Antibody variants against a phage P1-related protein

The antibody Fv described here covers a surface of the phage P1-related protein made mostly of loops, with some helix and strand. The patch mixes charged side chains with hydrophobic ones and exposed backbone.

Target sequence: MMPKWLPALIINNGYKDWNQYFDDVYRIFERDFVLDKPVYKNIRLGLKKHPEYNGKSATFWHLISEGKIEEERLPCTYRCERITYPKPIIDNSNDKCLKIWIELRKGEKRIHIWYEDENYLVVLAQRGNYILPWTAFYIKEEHRKKKYNKRWNQYKTPS

Starting design: VH: QVQLVQSGAEVKKPGASVKVSCKASGYTFTYYNIHWVRQAPGQGLEWMGWIKPYNGKPNYAQKVQGRVTMTADTSTSTAYMDLRSLRSDDTAVYYCARFYNPFGTDVWGQGTTVTVSS VL: DIVMTQTPLSLSVTPGQPASISCKSSQSVIYLEGLASLYWYLQKPGQPPQLLIYEGSNRASGVPDRFSGSGSGTDFTLKISRVEAEDVGIYYCMQDLQIPFTFGQGTKVEIK

Predicted structure:
Amino acid sequence: MMPKWLPALIINNGYKDWNQYFDDVYRIFERDFVLDKPVYKNIRLGLKKHPEYNGKSATFWHLISEGKIEEERLPCTYRCERITYPKPIIDNSNDKCLKIWIELRKGEKRIHIWYEDENYLVVLAQRGNYILPWTAFYIKEEHRKKKYNKRWNQYKTPS
Amino acid sequence: QVQLVQSGAEVKKPGASVKVSCKASGYTFTYYNIHWVRQAPGQGLEWMGWIKPYNGKPNYAQKVQGRVTMTADTSTSTAYMDLRSLRSDDTAVYYCARFYNPFGTDVWGQGTTVTVSS
Amino acid sequence: DIVMTQTPLSLSVTPGQPASISCKSSQSVIYLEGLASLYWYLQKPGQPPQLLIYEGSNRASGVPDRFSGSGSGTDFTLKISRVEAEDVGIYYCMQDLQIPFTFGQGTKVEIK
């Protein structure tokens, strides 16, 4: 049974076309990251705007698409459906269903919030005095889930 | 046109509770959070917390955590702040304000004076 | 908590003269490169606060261009190029980067 704070997916059924569906996905992102910013440990998140594509911020594209090169990223169906997840997961990061750990990457803290039961990982970047959403992953393969659980066990107790 | 109208002044004894209302008009109530800020006589402004009308979730300043409940009634476009176990140092003007990111608290209610005296 | 410190606490100004108010935060209030979670409010006598400046330097709708905000990181300034009688009141800075939101102590501006 999902926690009460987790919204439903936004499924592409009953839409006239892809563009109408994608517009609604973007409206959810705007509500959740622009109008009513997520909060992690009392810090209200920033937003990485550049580079923009089609008038939409880099953070948006990182949340809904896959690929390592920003210009080549394509929308991912599973991530689009779950655009409702990142903000509530961040806001409720103290919930026991979430596994949290921090890794250093090139001197920057990367905060991982792993929702194993929903196969969803949110990654934040802490840059000095501010935090911004970095990316999110939908992960179904058991070997990948085991990998993230291993990293959680390794890093959850700072040395 | 955008307006927040608060309930009238209250006089309370220590240990009582007060519930202040904040009725919104001129905008879609569920799109914006309502913040509560108080001001003791001759003092500065103190942020108390917010309520999110679209999902009913509050966030409270730690100083008032445990004594305050903030709610929103979307059917009447009204936010409420209920402060319990009142003390004399809770005497203040209590403001509600709409939060419109990135503009901050762009519209304020007129304020509600709460006096706590024995 | 982020402490916001205003100076001066009181300012007496001849009409038509400039005024300057400083706000210093105990830590950076930058929320995105080049953008600050920093606001200025005016509370006129007997009135609720009203927004003047957001993001450190942007004037709110309807605010006269004699008001300007500047600064970065931890040090911010509100300037009034020519003080008018309607500018009397208490000015507050506020940050919303970190919960709890915190205000400066206020600067009372009076006309000589």
């Amino acid at each position: 049974m999902m926690p009460k704070w987790l919204p439903a997916l936004i499924i592409n059924n009953g839409y006239k076309d892809w563009n109408q569906y994608f517009d609604d996905v973007y409206r959810i992102f705007e509500r959740d990251f622009v109008l009513d910013k997520p909060v992690y440990k009392n810090i209200r998140l920033g937003l990485k705007k550049h580079p923009e594509y089609n008038g939409k911020s880099a953070t948006f594209w990182h949340l809904i698409s896959e690929g390592k090169i920003e210009e080549e990223r394509l929308p991912c169906t599973y991530r689009c459906e779950r655009i409702t997840y990142p903000k509530p997961i961040i806001d409720n990061s103290n919930d026991k269903c979430l596994k949290i750990w921090i890794e250093l990457r090139k001197g920057e803290k990367r905060i991982h919030i792993w929702y194993e039961d929903e196969n969803y990982l949110v990654v934040l970047a802490q840059r000095g005095n501010y935090i911004l959403p970095w990316t999110a992953f939908y992960i179904k393969e058991e070997h990948r889930k085991k990998k993230y659980n291993k990293r959680w066990n390794q890093y959850k107790t700072p040395s | 046109q955008v307006q927040l109208v608060q309930s009238g002044a209250e006089v309370k004894k220590p240990g009582a509770s007060v519930k202040v209302s904040c009725k919104a008009s001129g905008y879609t109530f569920t799109y914006y959070n309502i913040h509560w800020v108080r001001q003791a006589p001759g003092q500065g402004l103190e942020w108390m917390g917010w309520i999110k009308p679209y999902n009913g979730k509050p966030n409270y300043a730690q100083k008032v955590q445990g004594r305050v409940t903030m709610t929103a009634d979307t059917s009447t476009s009204t936010a409420y702040m209920d402060l319990r176990s009142l003390r004399s140092d809770d005497t203040a003007v209590y403001y509600c304000a709409r939060f419109y990111n990135p503009f901050g608290t762009d519209v304020w209610g007129q304020g509600t004076t709460v006096t706590v005296s024995s | 908590d982020i402490v916001m410190t205003q100076t001066p606490l009181s300012l007496s100004v001849t009409p038509g003269q400039p005024a300057s108010i400083s706000c210093k935060s105990s830590q950076s209030v930058i929320y995105l490169e080049g953008l600050a979670s920093l606001y200025w409010y005016l509370q006129k006598p007997g009135q609720p606060p009203q927004l003047l400046i957001y993001e450190g330097s942007n004037r709110a709708s309807g605010v006269p261009d004699r008001f300007s905000g500047s600064g970065s990181g931890t040090d911010f300034t509100l300037k009034i190029s020519r003080v008018e009688a309607e500018d009397v009141g208490i000015y507050y800075c506020m940050q919303d980067l970190q919960i709890p939101f915190t205000f400066g102590q206020g600067t009372k501006v009076e006309i000589k």

All structures and binding changes here come from computer prediction, with nothing measured at the bench. Residues are numbered sequentially along each chain, without an antibody numbering scheme, and antibody residues are marked heavy or light. Each round mutates the parent, the best design so far, and is compared with it.

Round 1. Problem: What do heavy N101Y in CDR-H3 and light I30G in CDR-L1 do together? Solution: Predicted binding is reduced, and the parent stays. Heavy Asn101 hydrogen-bonds to target Arg44 and the backbone of Val34 while resting against Leu35 and Lys37. Light Ile30 grazes target Asn129 and Tyr130. The variant cannot be placed reliably, and neither mutation can be blamed alone.

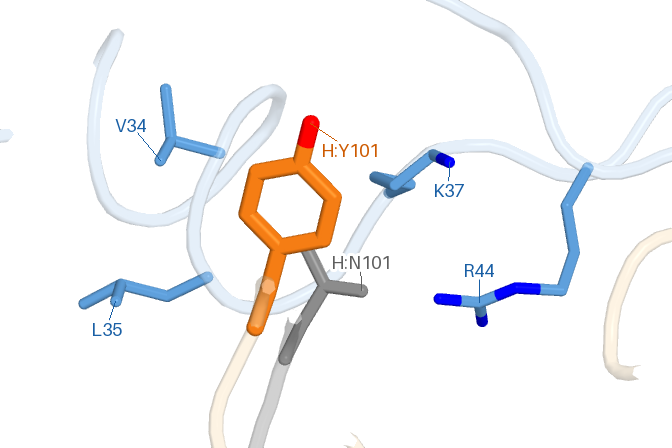
Heavy N101Y, with the old side chain in gray, the new in orange, and target Val34, Leu35, Lys37 and Arg44 in blue. These views use one predicted model apiece and draw its polar contacts as dashes; the text goes by what most predictions agree on, which may be fewer bonds.

Round 2. Problem: How do light A60F in CDR-L2 and light Q98M in CDR-L3 fare? Solution: Predicted binding is greatly improved, and this variant becomes the parent. Light Gln98 lies against target Asn42, while methionine also reaches Ile43, plausibly adding hydrophobic contact. Light position 60 makes no lasting contact before or after, so the methionine is the likelier contributor, though it is not tested alone.

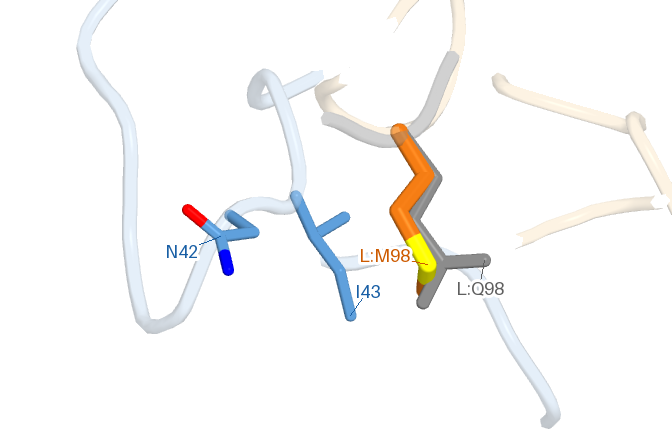
Light Q98M beside target Asn42 and Ile43.

Round 3. Problem: What if heavy N101Y is paired with light Y31H in CDR-L1? Solution: The pair sharply reduces predicted binding and is dropped. In the parent, heavy Asn101 bonds to the target's Val34 backbone, and light Tyr31 brushes target Lys37, Gly46, Tyr130 and Leu132. Again no dependable complex emerges. Tyrosine may be too bulky for the asparagine's place, but both variants carrying it include a second mutation.

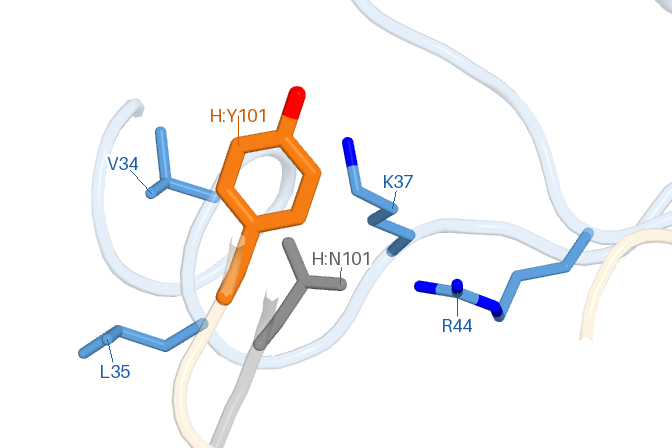
Heavy N101Y among target Val34, Leu35, Lys37 and Arg44.

Round 4. Problem: What follows from heavy F99Y in CDR-H3 with light F101Y in CDR-L3? Solution: Predicted binding is much reduced, so neither is kept. Both phenylalanines press against target Arg44, and aromatic rings suit arginine's flat, charged end. Two added hydroxyls may crowd this site, although the variant's position is too uncertain to tell.

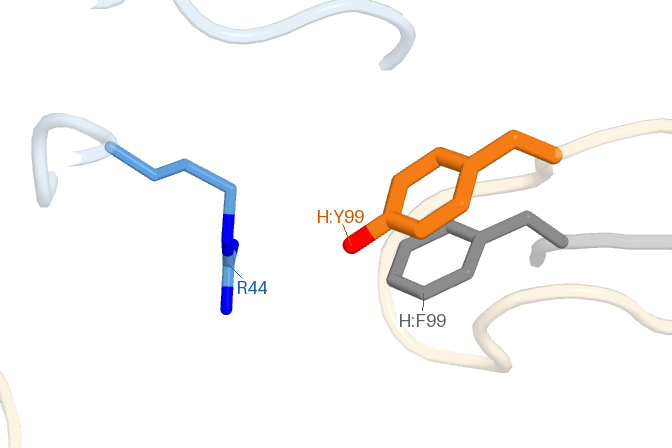
Heavy F99Y next to target Arg44.

Round 5. Problem: What is the effect of heavy P58T in CDR-H2? Solution: Predicted binding is essentially unchanged, and the parent is retained. Neither proline nor threonine touches the target consistently, which fits the neutral result.

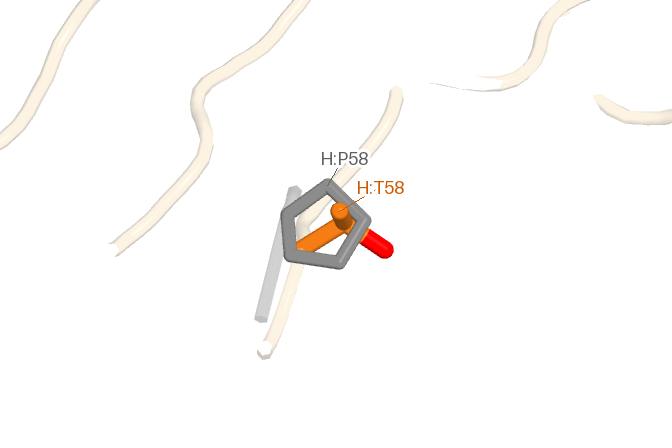
Heavy P58T, with no target residue near enough to draw.

Round 6. Problem: How does heavy P102L in CDR-H3 perform? Solution: It strongly reduces predicted binding and is set aside. The proline has no stable target contact and the variant has no reliable placement, so contacts do not explain the loss. Proline's rigidity may shape the loop that carries heavy Phe99 and Asn101.

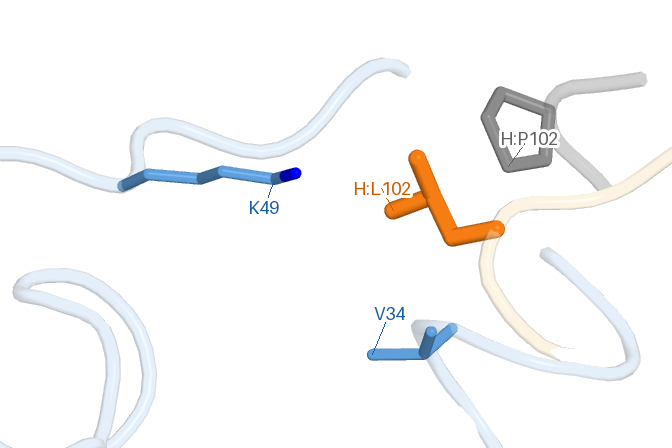
Heavy P102L laid onto the parent's pose, with target Val34 and Lys49.

Round 7. Problem: What does heavy Y31R in CDR-H1 do? Solution: Predicted binding is improved, giving a new parent. The tyrosine only skims target Leu35, whereas arginine packs against it and forms a salt bridge with target Glu30. A long aliphatic stem with a positive tip appears to suit this helical stretch, where a hydrophobic residue lies near an acid.

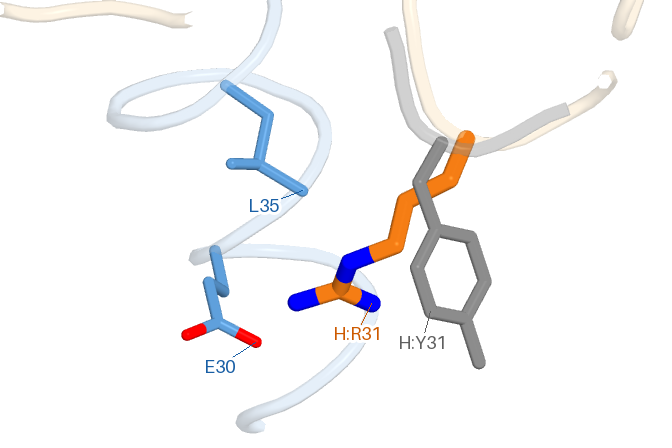
Heavy Y31R with target Glu30 and Leu35.

Round 8. Problem: What comes of light L32D in CDR-L1? Solution: This leaves predicted binding about the same, and leucine stays. Light Leu32 sits against target Leu47 and Leu132, while aspartate only grazes those two and Tyr130. The lost packing seems to matter little.

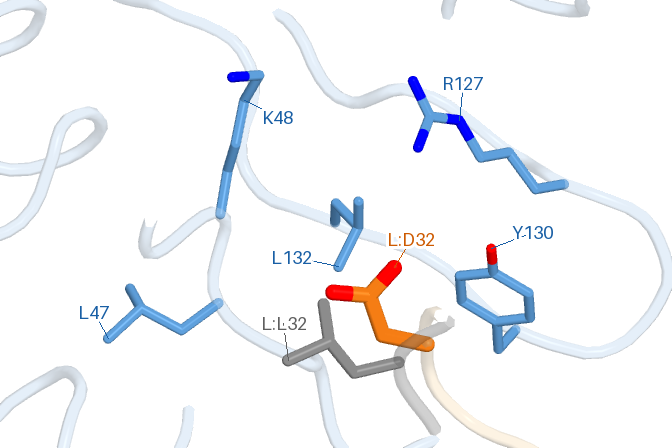
Light L32D near target Leu47, Lys48, Arg127, Tyr130 and Leu132.

Round 9. Problem: How does the design respond to light F101N in CDR-L3? Solution: Predicted binding is greatly reduced, and the mutation is discarded. It removes a ring that lies against target Arg44, and no trustworthy bound arrangement is found. A small amide probably cannot replace that broad surface.

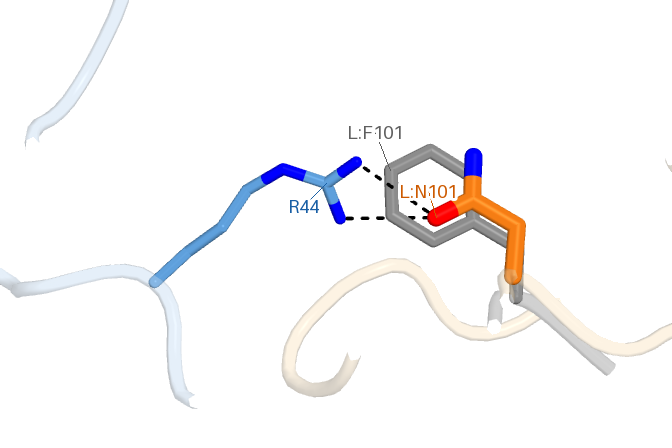
Light F101N beside target Arg44.

Round 10. Problem: What happens with light E33G in CDR-L1? Solution: A large reduction in predicted binding leaves the parent in place. Light Glu33 scarcely meets target Tyr130, too little contact to explain the result, and the variant's pose is uncertain. Glycine may make the loop too flexible.

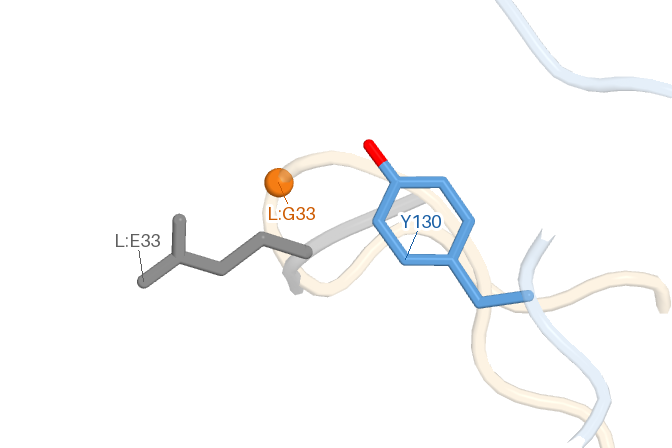
Light E33G near target Tyr130.

Round 11. Problem: What does heavy F99Y do alone? Solution: Predicted binding is reduced, so phenylalanine remains. Tyrosine keeps the packing against target Arg44 and even adds a hydrogen bond to it, but that bond may not repay the cost of taking the hydroxyl out of water. The larger loss in round 4 suggests that light F101Y also hurts, although the parents differ.

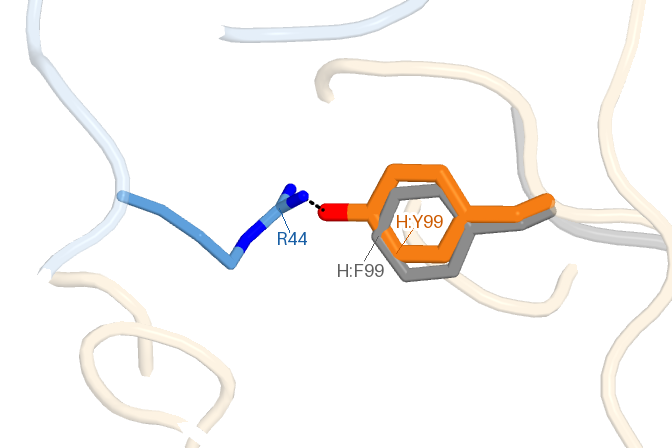
Heavy F99Y with target Arg44.

Round 12. Problem: How do heavy Y54E in CDR-H2 and light M98N in CDR-L3 fare? Solution: Together they sharply reduce predicted binding, and both are dropped. Heavy Tyr54 rests on target Arg31 and Asp36 and hydrogen-bonds to the latter, contacts that glutamate trades for a salt bridge with target Arg31. Light Asn98 hardly reaches target Asn42 and Ile43, where methionine packs, and heavy Arg31 loses its packing against target Leu35. The new charge pair apparently cannot offset these combined losses.

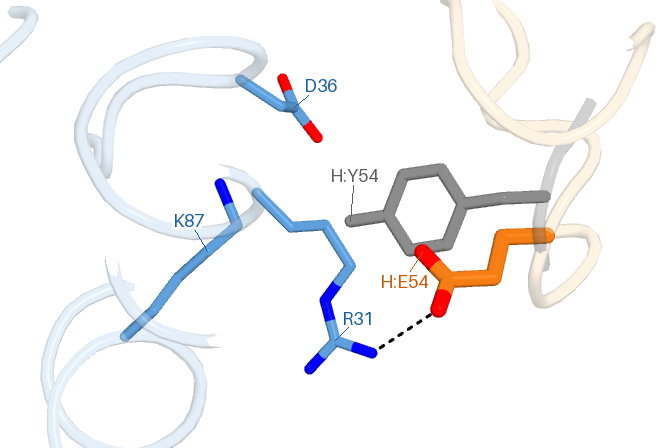
Heavy Y54E among target Arg31, Asp36 and Lys87.

Round 13. Problem: What is the effect of light Y31A in CDR-L1? Solution: Predicted binding is reduced, and the parent stands. Of the tyrosine's glancing contacts with target Lys37, Gly46, Tyr130 and Leu132, alanine keeps only Tyr130. Light Leu32 replaces light Ile30 against that residue, light Ser28 gains a backbone hydrogen bond to target Asn129, and heavy Arg31 slips off target Leu35. These shifts suggest that the ring helps position its loop.

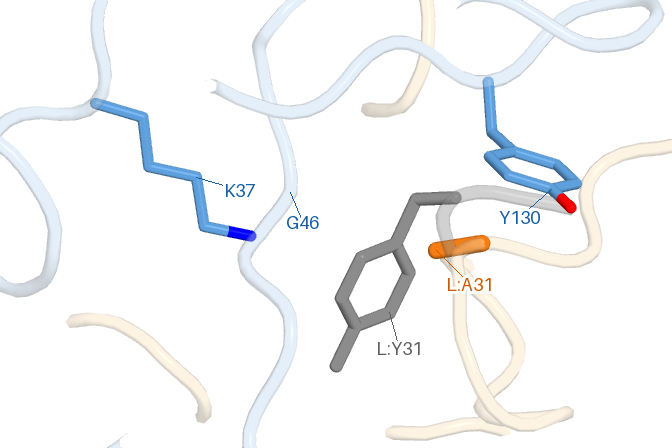
Light Y31A with target Lys37, Gly46 and Tyr130.

Round 14. Problem: What about light Y31L at the same site? Solution: Leucine strongly reduces predicted binding and is not kept. It too retains only a faint touch on target Tyr130. Light Ile30 loses its packing there, while light Leu32 gains target Lys48 and Tyr130, and light Leu97 gains target Asn129. Hydrophobic bulk seems no substitute for the tyrosine's shape or hydroxyl.

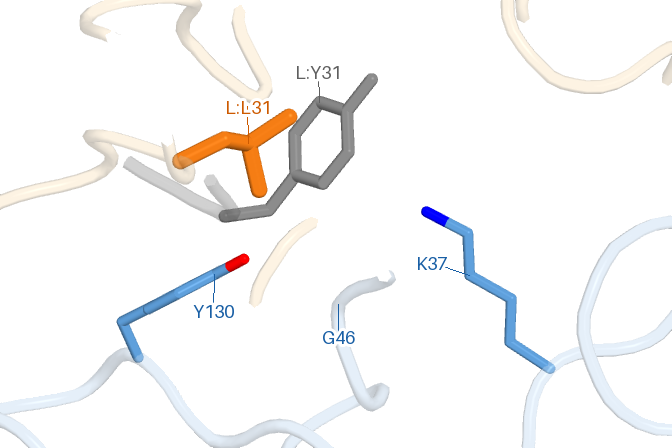
Light Y31L with target Lys37, Gly46 and Tyr130.

Round 15. Problem: What results from heavy F99S in CDR-H3 with light I30L in CDR-L1? Solution: Predicted binding is much reduced, and the parent is kept. Serine gives up the ring's contact with target Arg44, and leucine merely brushes target Tyr130, where isoleucine packs. Heavy Trp50 now meets target Arg44, and heavy Tyr100 and Asn101 engage target Leu35 as heavy Arg31 lets go. The missing ring is a plausible cause, but the two mutations are not separated.

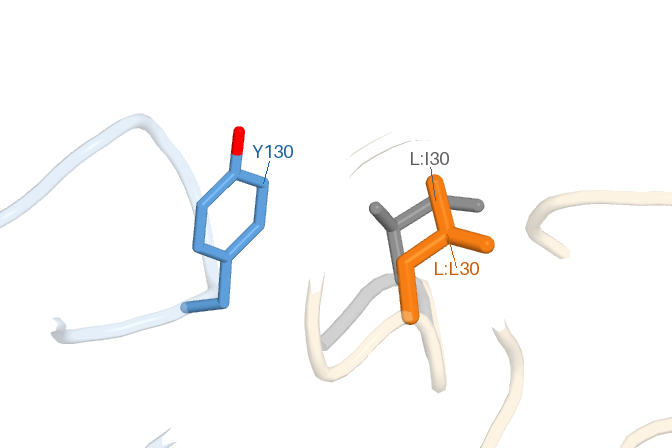
Light I30L beside target Tyr130.

The best design overall is the one from round 7, carrying heavy Y31R, light A60F and light Q98M. Its predicted binding is greatly improved over the start, and its interface is modelled with moderate confidence.

Final design: VH: QVQLVQSGAEVKKPGASVKVSCKASGYTFTRYNIHWVRQAPGQGLEWMGWIKPYNGKPNYAQKVQGRVTMTADTSTSTAYMDLRSLRSDDTAVYYCARFYNPFGTDVWGQGTTVTVSS VL: DIVMTQTPLSLSVTPGQPASISCKSSQSVIYLEGLASLYWYLQKPGQPPQLLIYEGSNRFSGVPDRFSGSGSGTDFTLKISRVEAEDVGIYYCMQDLMIPFTFGQGTKVEIK

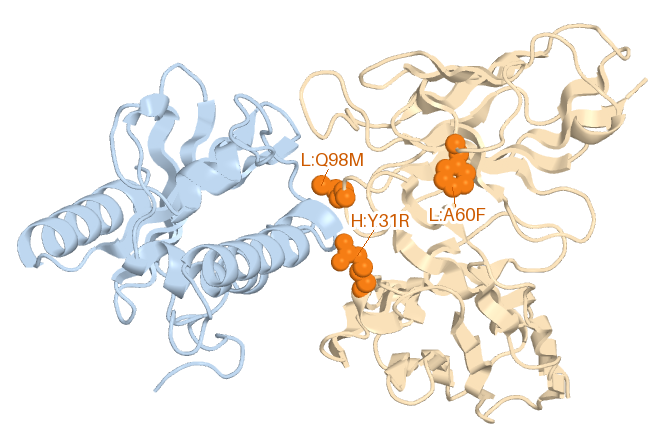
The whole final complex, with the target pale blue, the antibody pale orange and side chains that differ from the start as orange spheres.

The predictions favor a binder that surrounds target Arg44 with phenylalanines at heavy 99 and light 101 and a salt bridge from light Asp96. Alongside, light Leu97 and Ile99 pair with the target backbone, and methionine at light 98 reaches target Ile43. Target Asp36 takes hydrogen bonds from heavy Asn33 and Tyr54 and a salt bridge from heavy Lys52. The target's helical stretch favors arginine at heavy 31 and probably a compact hydrogen-bond donor at heavy 101.

The predictions argue against adding hydroxyls to the rings around target Arg44 or swapping them for small polar side chains. They also favor keeping heavy Pro102, light Tyr31 and light Glu33, which may support loop shape despite little direct contact. Heavy 58 and light 32 tolerate the one substitution tried at each.